# Mutations in a nanobody designed against a bacterial DUF721 protein

The starting design was a 115-residue nanobody modelled against a bacterial DUF721 domain-containing protein. All structures and binding outcomes were computational predictions, and none was measured. Numbering runs sequentially along each chain, without an antibody scheme.

Target sequence: MFEPAKNFMFTATSKYKLDDVAMGALICERTRRLIAADYPNFSALWAPLKFKSGSLTIRAQGSSGAELFMQTQTLLLKIQALDLPEKVEHIKIVKV

Starting design: EVQLVESGGGLVQTGDSLRLSCAASGSVSKISVQAWFRQAPGKQRELVARVTSKDSFAYADFAKVRFTISRDTAKQTVYLQMSSLRPEDTAVYYCAVVAGRDVYWGQGTQVTVSS

In silico complex, binder last:
């Protein structure tokens, strides 16, 4: 009988101050879920890559970068409404 | 279902102070973020300051010293105290609120700082 290690890791991590790697992964994962829920047409096109020093980097494929640019402030507010341990202060867009 | 009304803008001189207010009304569910943005002519809308329901504060670099965000949860109102205003602070100031999963924007209030 096996329990998923993923579930235990999230539970333990959410109770304590996270290291930088776990923090970045959490913020990117929560942002990916938010994009899938609120921007479903872009969930395959906008990919959170990393978080460092208040900056969340999101990769946008092709022309979807223009839409991400237009949505940046609304998306930032939605991310800030998540109960995250660190502040996301701005979004950096990289195009592919 | 949520209406936001900004007030307190106007024409002022360099060095003056203003306090902006933003009152939320309507079917206001749990508010998680209250924020001020501004948009100067020819520029994109930018964050000035925000506060969360857990009293987490953030300020843009230009605002960290001169501006203070505060809130009155009983009145569902957020304020922006602006001090030592400069011509570069001239912009339309927008209130924004996150309630539930939705983001609401006010209509904006003009702040004009003359020399």
């Amino acid at each position: 009988m096996f329990e998923p290690a993923k579930n235990f890791m999230f539970t333990a991590t959410s109770k304590y101050k996270l290291d930088d790697v776990a923090m970045g992964a959490l913020i990117c994962e929560r942002t990916r879920r938010l994009i899938a829920a609120d921007y479903p047409n872009f969930s395959a096109l906008w990919a959170p890559l990393k978080f460092k020093s208040g900056s969340l980097t999101i990769r946008a494929q092709g022309s979807s970068g223009a839409e991400l640019f237009m949505q940046t402030q609304t998306l930032l507010l939605k991310i800030q409404a998540l109960d995250l341990p660190e502040k996301v202060e701005h979004i950096k867009i990289v195009k592919v | 279902e949520v209406q936001l009304v900004e007030s307190g803008g106007g024409l002022v001189q360099t060095g003056d102070s203003l306090r902006l207010s933003c009152a939320a009304s309507g079917s206001v569910s749990k508010i998680s973020v209250q924020a001020w943005f501004r948009q100067a002519p020819g520029k994109q809308r930018e964050l000035v300051a925000r506060v969360t329901s857990k009293d987490s504060f953030a300020y843009a670099d230009f605002a960290k010293v001169r501006f203070t965000i505060s809130r009155d949860t009983a009145k569902q109102t957020v304020y922006l105290q602006m001090s030592s205003l400069r011509p570069e602070d001239t912009a339309v100031y927008y209130c924004a609120v996150v309630a539930g999963r939705d983001v609401y924007w006010g209509q904006g209030t003009q702040v004009t700082v003359s020399s």

The nanobody lay along a helical stretch of the target from Phe69 to Ala81. Binder Phe37, Val98, Val103 and Trp105 surrounded target Leu77, while CDR2 reached the loop carrying Asp83 and Lys87. Each variant was compared with the parent, the best design up to that point.

## Aspartate in place of Ala35

Binder Ala35, in CDR1, only grazed target Leu77. Aspartate there was predicted to be deleterious. The variant had no reliable pose, possibly because a carboxylate beside leucine loses water without gaining a partner.

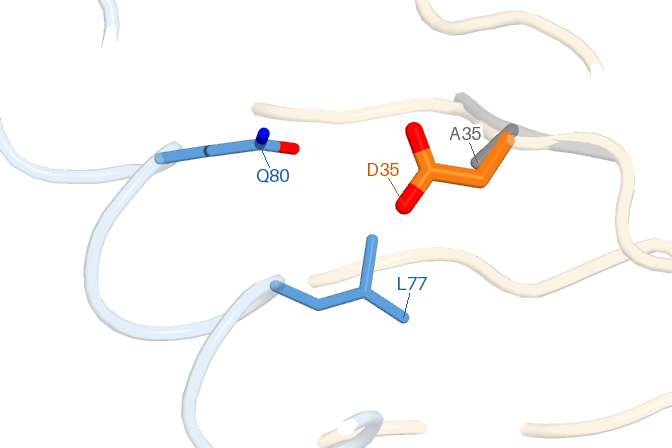
Aspartate in place of Ala35, overlaid on the parent's pose near Leu77 and Gln80, with the old side chain gray, the new one orange and target residues blue. Dashes in these pictures mark polar contacts in a single prediction; the text follows the consensus of the predictions, so the two can differ.

## Alanine in place of Ser32 and Val103

Binder Ser32 in CDR1 brushed target Ala81, and Val103 in CDR3 packed against Thr74, Leu77 and Lys78. The double alanine variant underperformed in silico. Its placement was uncertain, and neither mutation could be blamed individually.

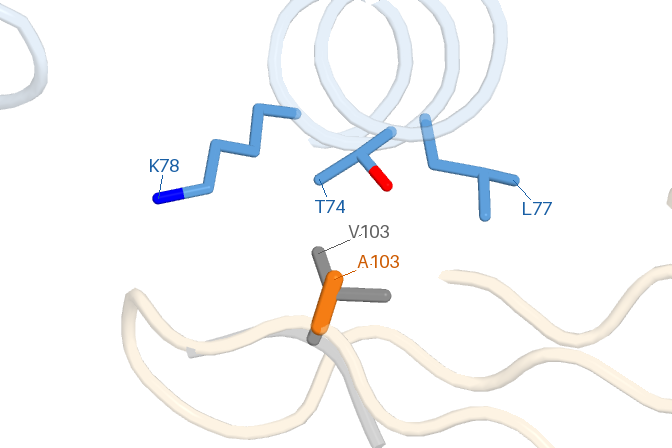
Alanine in place of Val103, with target Thr74, Leu77 and Lys78.

## Arginine in place of Val98

In CDR3, Val98 rested on target Leu77 and Ala81. Arginine was predicted to impair binding, and no dependable complex emerged. A long, charged side chain probably fitted this small nonpolar patch poorly.

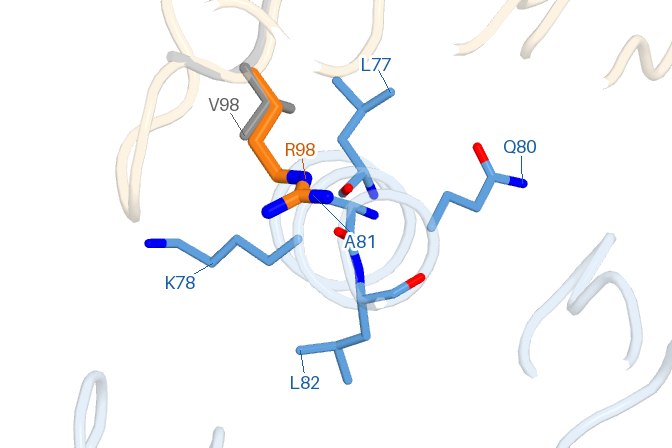
Arginine in place of Val98, overlaid on the parent's pose near target Leu77, Lys78 and Ala81.

## Alanine in place of Phe57

Phe57, in CDR2, formed a backbone hydrogen bond with target Lys87. Alanine was predicted to be neutral, and the parent was retained. Ala57 hardly reached Lys87, but neighboring Ala58 now packed against it, perhaps compensating.

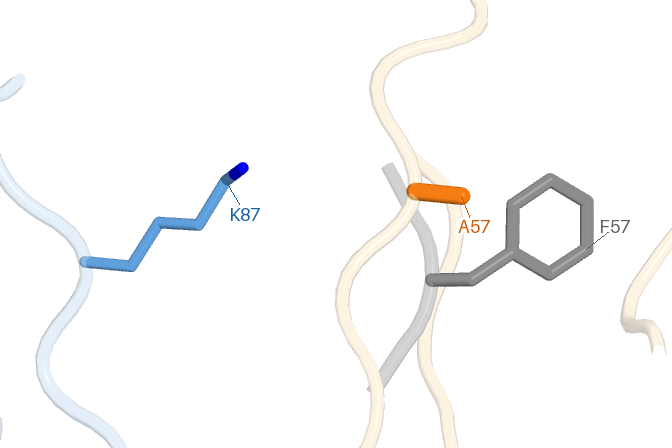
Alanine in place of Phe57, with target Lys87.

## Leucine in place of Arg50

Arg50 of CDR2 packed against target Gln80 and hydrogen-bonded to it. Leucine was computed to be unfavorable, leaving the pose unresolved. Its side chain cannot donate hydrogen bonds, which may explain the loss.

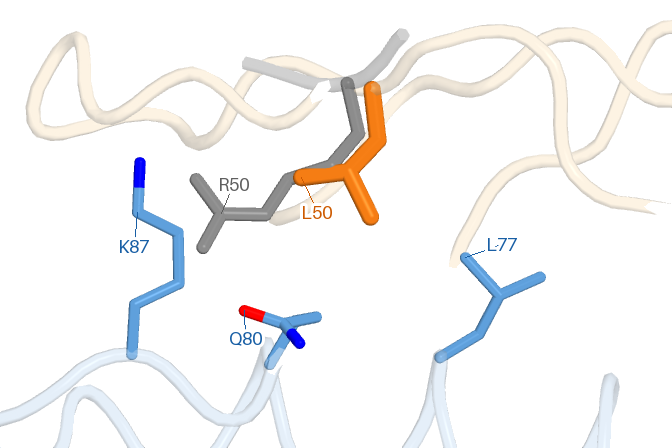
Leucine in place of Arg50, with target Leu77, Gln80 and Lys87.

## Methionine in place of Arg101

Arg101 of CDR3 made a salt bridge with target Asp38 and a backbone hydrogen bond with Lys78. Methionine was predicted to be damaging and gave no trustworthy pose. It offered much of arginine's length without the charge, suggesting that the salt bridge mattered.

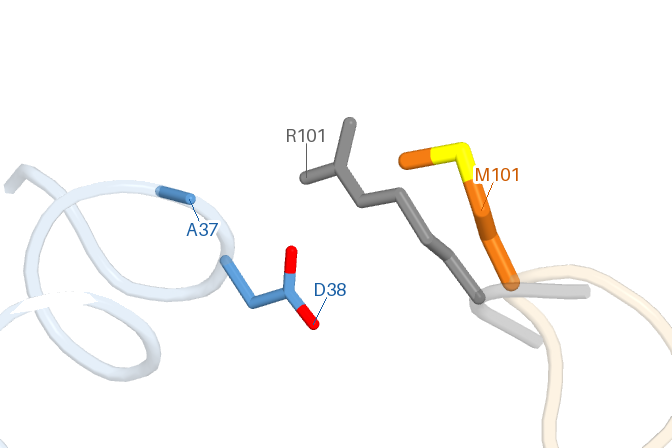
Methionine in place of Arg101, with target Ala37 and Asp38.

## Asparagine in place of Arg101

Asparagine next replaced the arginine paired with target Asp38. This variant underperformed in silico and could not be placed with confidence. A short, neutral amide was apparently no substitute for a long cation.

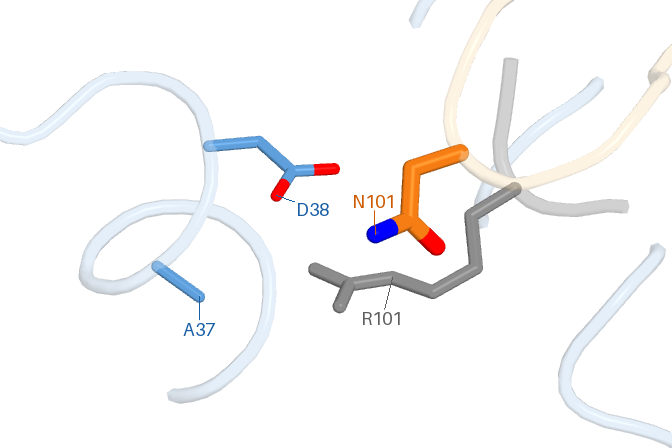
Asparagine in place of Arg101, with target Ala37 and Asp38.

## Arginine in place of Phe57 and threonine in place of Ala58

Both CDR2 residues lay by target Lys87, Phe57 through its backbone hydrogen bond and Ala58 through a marginal contact. Together the mutations were predicted to be deleterious, with no settled pose. Arginine may have repelled the lysine, although an effect of threonine could not be excluded.

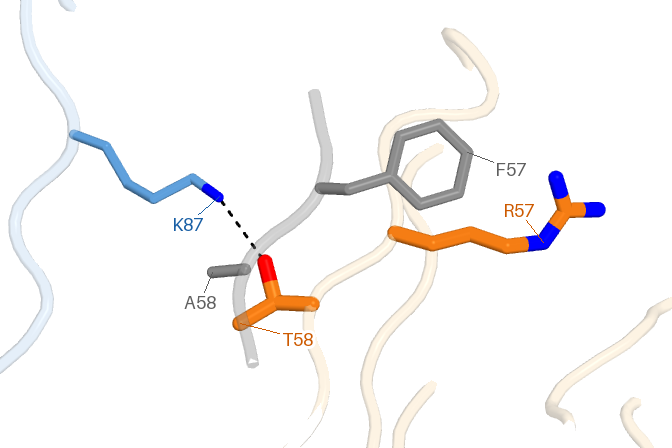
Arginine in place of Phe57 and threonine in place of Ala58, with target Lys87.

## Methionine in place of Gln34 and glycine in place of Ala96

Gln34 in CDR1 had no stable target contact, and Ala96 in CDR3 skimmed target Leu77. The pair was predicted to improve binding, and this variant became the parent.

Met34 remained out of contact and Gly96 still only skimmed Leu77, but contacts elsewhere shifted. Binder Leu47 packed against target Gln80, while Arg50 gained a salt bridge and Ser56 a hydrogen bond with Asp83. Binder Lys54 lost its salt bridge to Asp83, Phe37 its packing on Gln73, and Arg45 its backbone hydrogen bond with Gln73. The nanobody seemed to have settled differently, through either mutation or both.

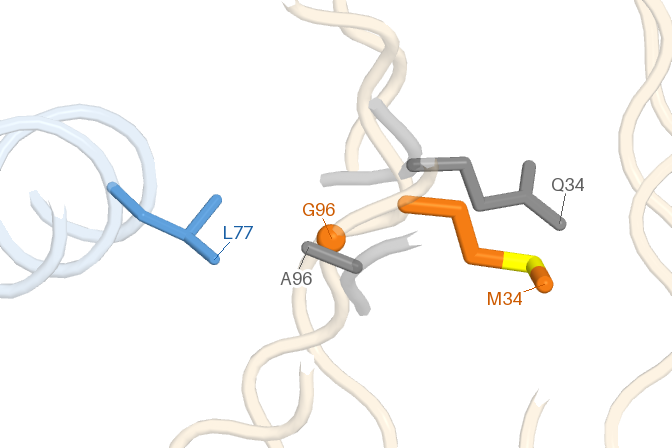
Glycine in place of Ala96 and methionine in place of Gln34, with target Leu77.

## Serine in place of Arg101

In the new parent, Arg101 still engaged target Asp38 and Lys78. Serine was predicted to impair binding severely, and no credible pose remained. A small hydroxyl presumably could replace neither the reach nor the charge.

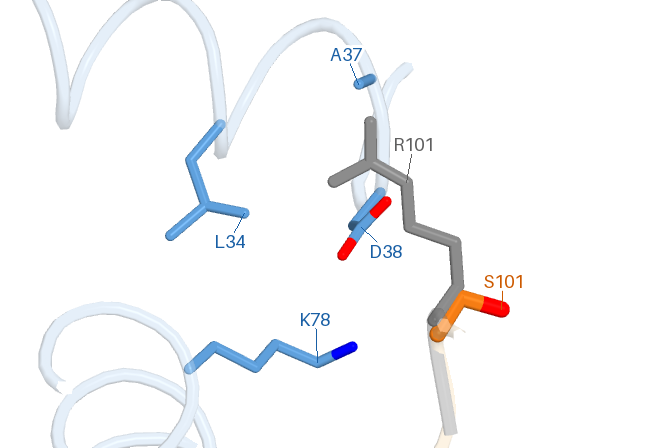
Serine in place of Arg101, with target Leu34, Ala37, Asp38 and Lys78.

## Tyrosine in place of Val33 and tryptophan in place of Gly96

Val33 of CDR1 packed against target Gln80 and Ala81, while Gly96 lay at the edge of Leu77. The combination was computed to be highly unfavorable and lacked a reliable pose. Either ring might have crowded the helix.

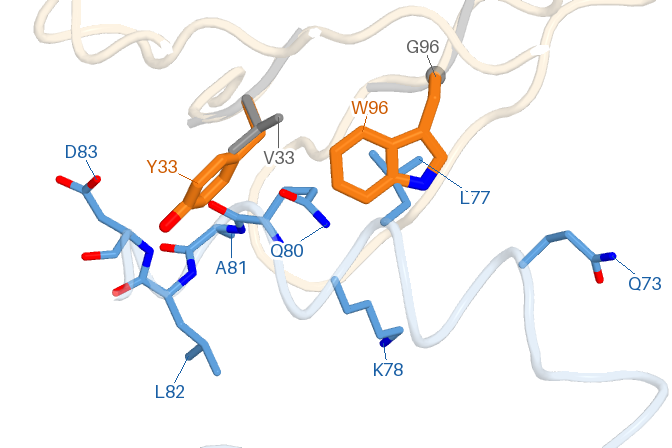
Tyrosine in place of Val33 and tryptophan in place of Gly96, overlaid on the parent's pose near target Leu77, Gln80 and Ala81.

## Tyrosine in place of Arg101

Tyrosine was substituted for Arg101, the salt-bridge partner of target Asp38. The mutation was predicted to be strongly deleterious, and the binding mode was undefined. Size and a hydrogen-bond donor were seemingly insufficient without positive charge.

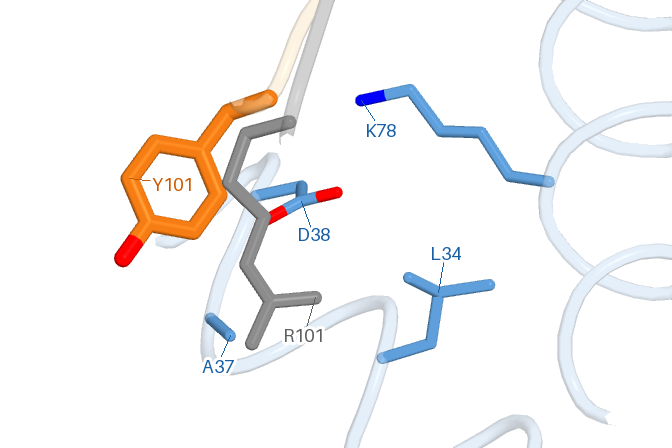
Tyrosine in place of Arg101, with target Leu34, Ala37, Asp38 and Lys78.

## Asparagine in place of Arg50 and phenylalanine in place of Arg101

Binder Arg50 packed against target Gln80 and paired with Asp83, while Arg101 paired with Asp38. The variant underperformed by a wide margin in silico and yielded no convincing complex. Removing the charge opposite both aspartates was a likely cause, though the contributions were not separated.

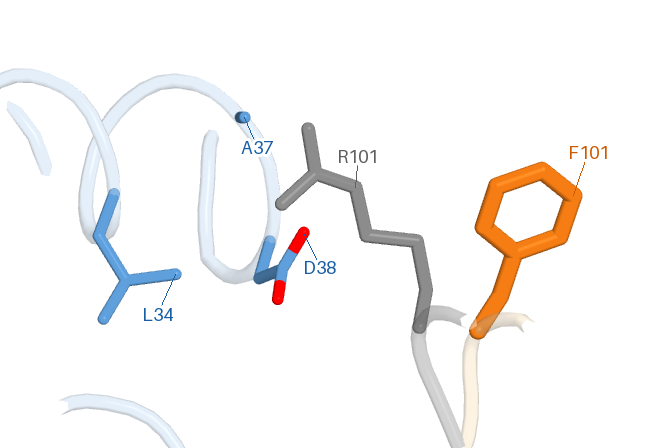
Phenylalanine in place of Arg101, overlaid on the parent's pose near target Leu34, Ala37 and Asp38.

## Isoleucine in place of Val98

Isoleucine added one methylene to Val98, which sat against target Leu77 and Ala81. The mutation was predicted to be damaging, and the pose became uncertain. Taken with the arginine variant, this suggested little room beyond valine.

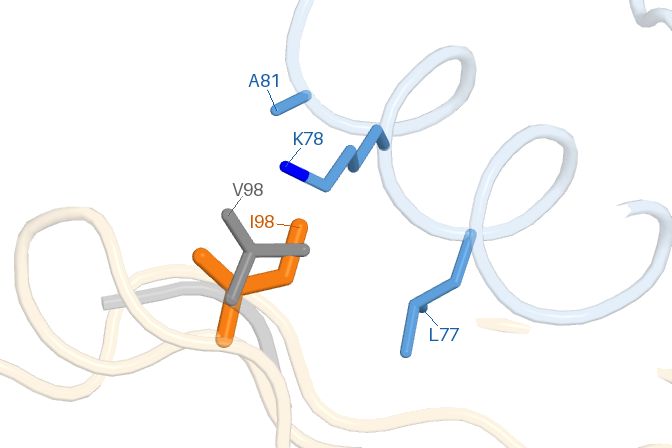
Isoleucine in place of Val98, with target Leu77, Lys78 and Ala81.

## Threonine in place of Val28 and glutamate in place of Phe57

Neither Val28 in CDR1 nor Phe57 in CDR2 contacted the target consistently in this parent. The mutations were jointly predicted to be beneficial, and both were carried forward. Neither new residue made a lasting contact, so the contacts did not explain the gain.

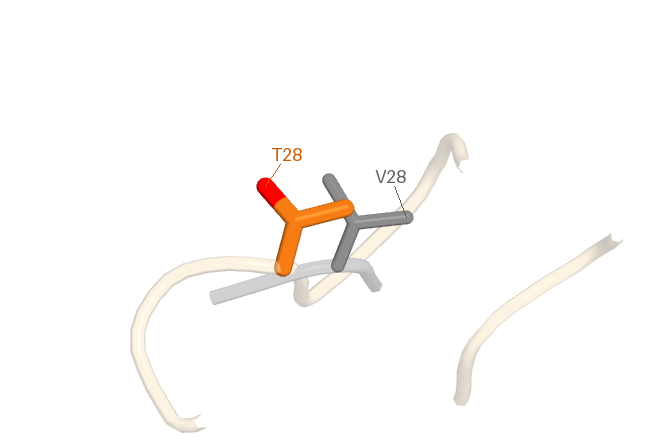
Threonine in place of Val28, with no target residue close enough to be drawn.

## Alanine in place of Val103

Binder Val103 still packed against target Thr74, Leu77 and Lys78. Alanine, this time introduced alone, was predicted to be highly advantageous, and the variant became the parent. Ala103 packed only against Lys78, while binder Trp105 gained a hydrogen bond to Thr74. The smaller side chain may have let the tryptophan sit better against the helix. The earlier loss with Ala103 could have reflected the accompanying Ala32 or the different parent.

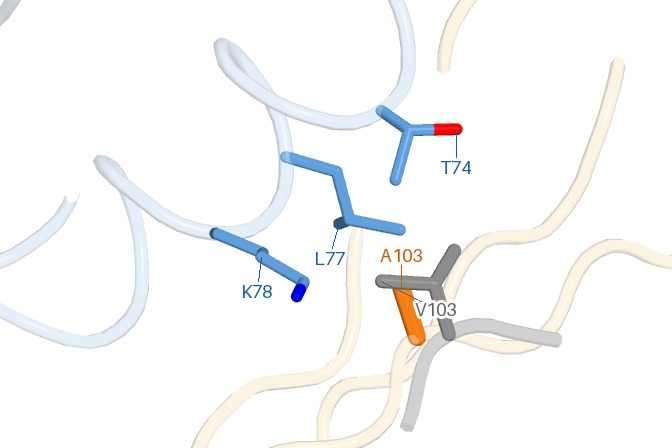
Alanine in place of Val103, with target Thr74, Leu77 and Lys78.

## Arginine in place of Gly96

Binder Gly96 had only glancing contact with target Leu77. Arginine was computed to be very unfavorable and produced no dependable pose. It probably forced bulk and charge into a tight, nonpolar space.

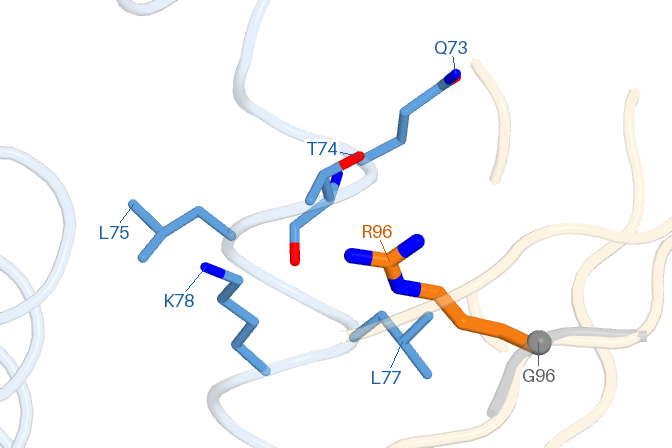
Arginine in place of Gly96, overlaid on the parent's pose near target Gln73, Thr74 and Leu77.

## Tyrosine in place of Gly96

Tyrosine replaced the same glycine beside target Leu77. A severe impairment of binding was predicted, with no well-defined complex. Since tyrosine is uncharged, bulk alone appeared enough to disrupt the site.

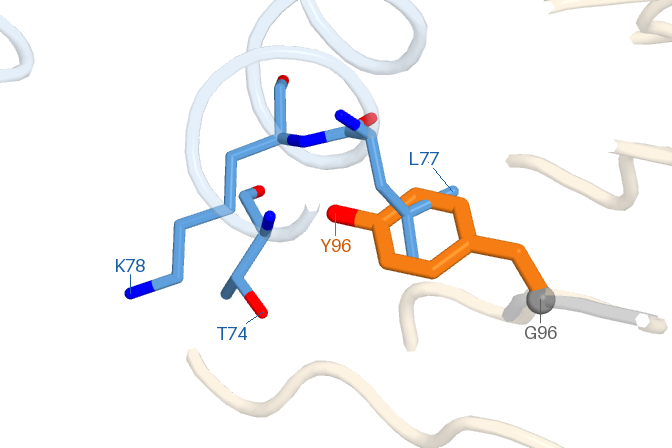
Tyrosine in place of Gly96, overlaid on the parent's pose near target Thr74, Leu77 and Lys78.

## Aspartate in place of Gly96

Aspartate introduced a short acidic side chain where Gly96 bordered target Leu77. It was predicted to be strongly damaging, and the nanobody could not be positioned reliably. Even this modest side chain may have been too large, with burial of its charge adding to the cost.

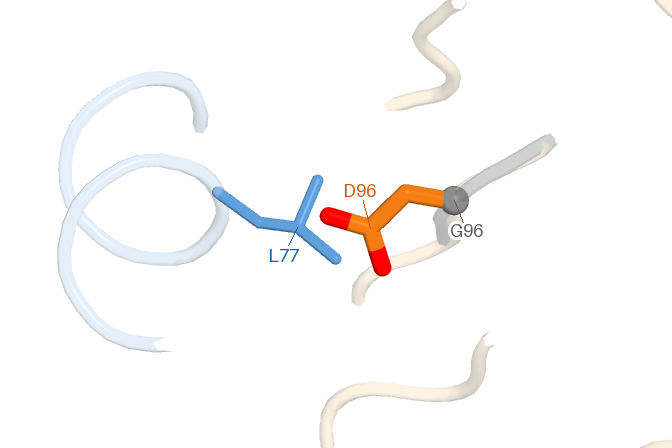
Aspartate in place of Gly96, overlaid on the parent's pose near target Leu77.

## The final design and the target's preferences

The best design carried Thr28, Met34, Glu57, Gly96 and Ala103. It far outperformed the starting design in silico, and its interface was predicted with confidence.

Final design: EVQLVESGGGLVQTGDSLRLSCAASGSTSKISVMAWFRQAPGKQRELVARVTSKDSEAYADFAKVRFTISRDTAKQTVYLQMSSLRPEDTAVYYCGVVAGRDAYWGQGTQVTVSS

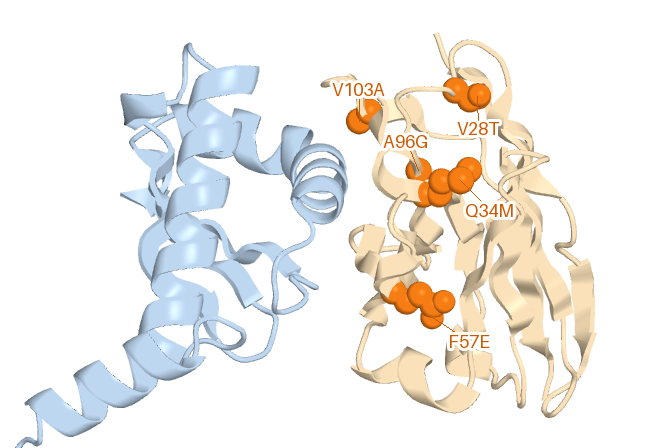
The final complex, with the target pale blue, the binder pale orange and side chains that differ from the start as orange spheres.

The predictions favored a close, largely nonpolar fit along the target helix. Binder Phe37, Val98 and Trp105 covered Leu77, and Val33 met Gln80 and Ala81. Compact residues suited this face: glycine at binder position 96, valine at 98 and, in the later parent, alanine at 103, where Trp105 could then hydrogen-bond to Thr74.

Around this core, the predictions favored arginine at binder positions 101 and 50, opposite target Asp38 and Asp83, with Ser56 also bonding to Asp83. Binder Asp61 formed a salt bridge with Lys87, although like charges remained close nearby, with Asp61 near target Glu89 and Lys64 near target Lys87. Position 57 was more permissive and needed no aromatic ring.

The predictions argued against neutralizing either arginine, enlarging positions 96 or 98, or placing charge against target Leu77 from positions 35, 96 or 98.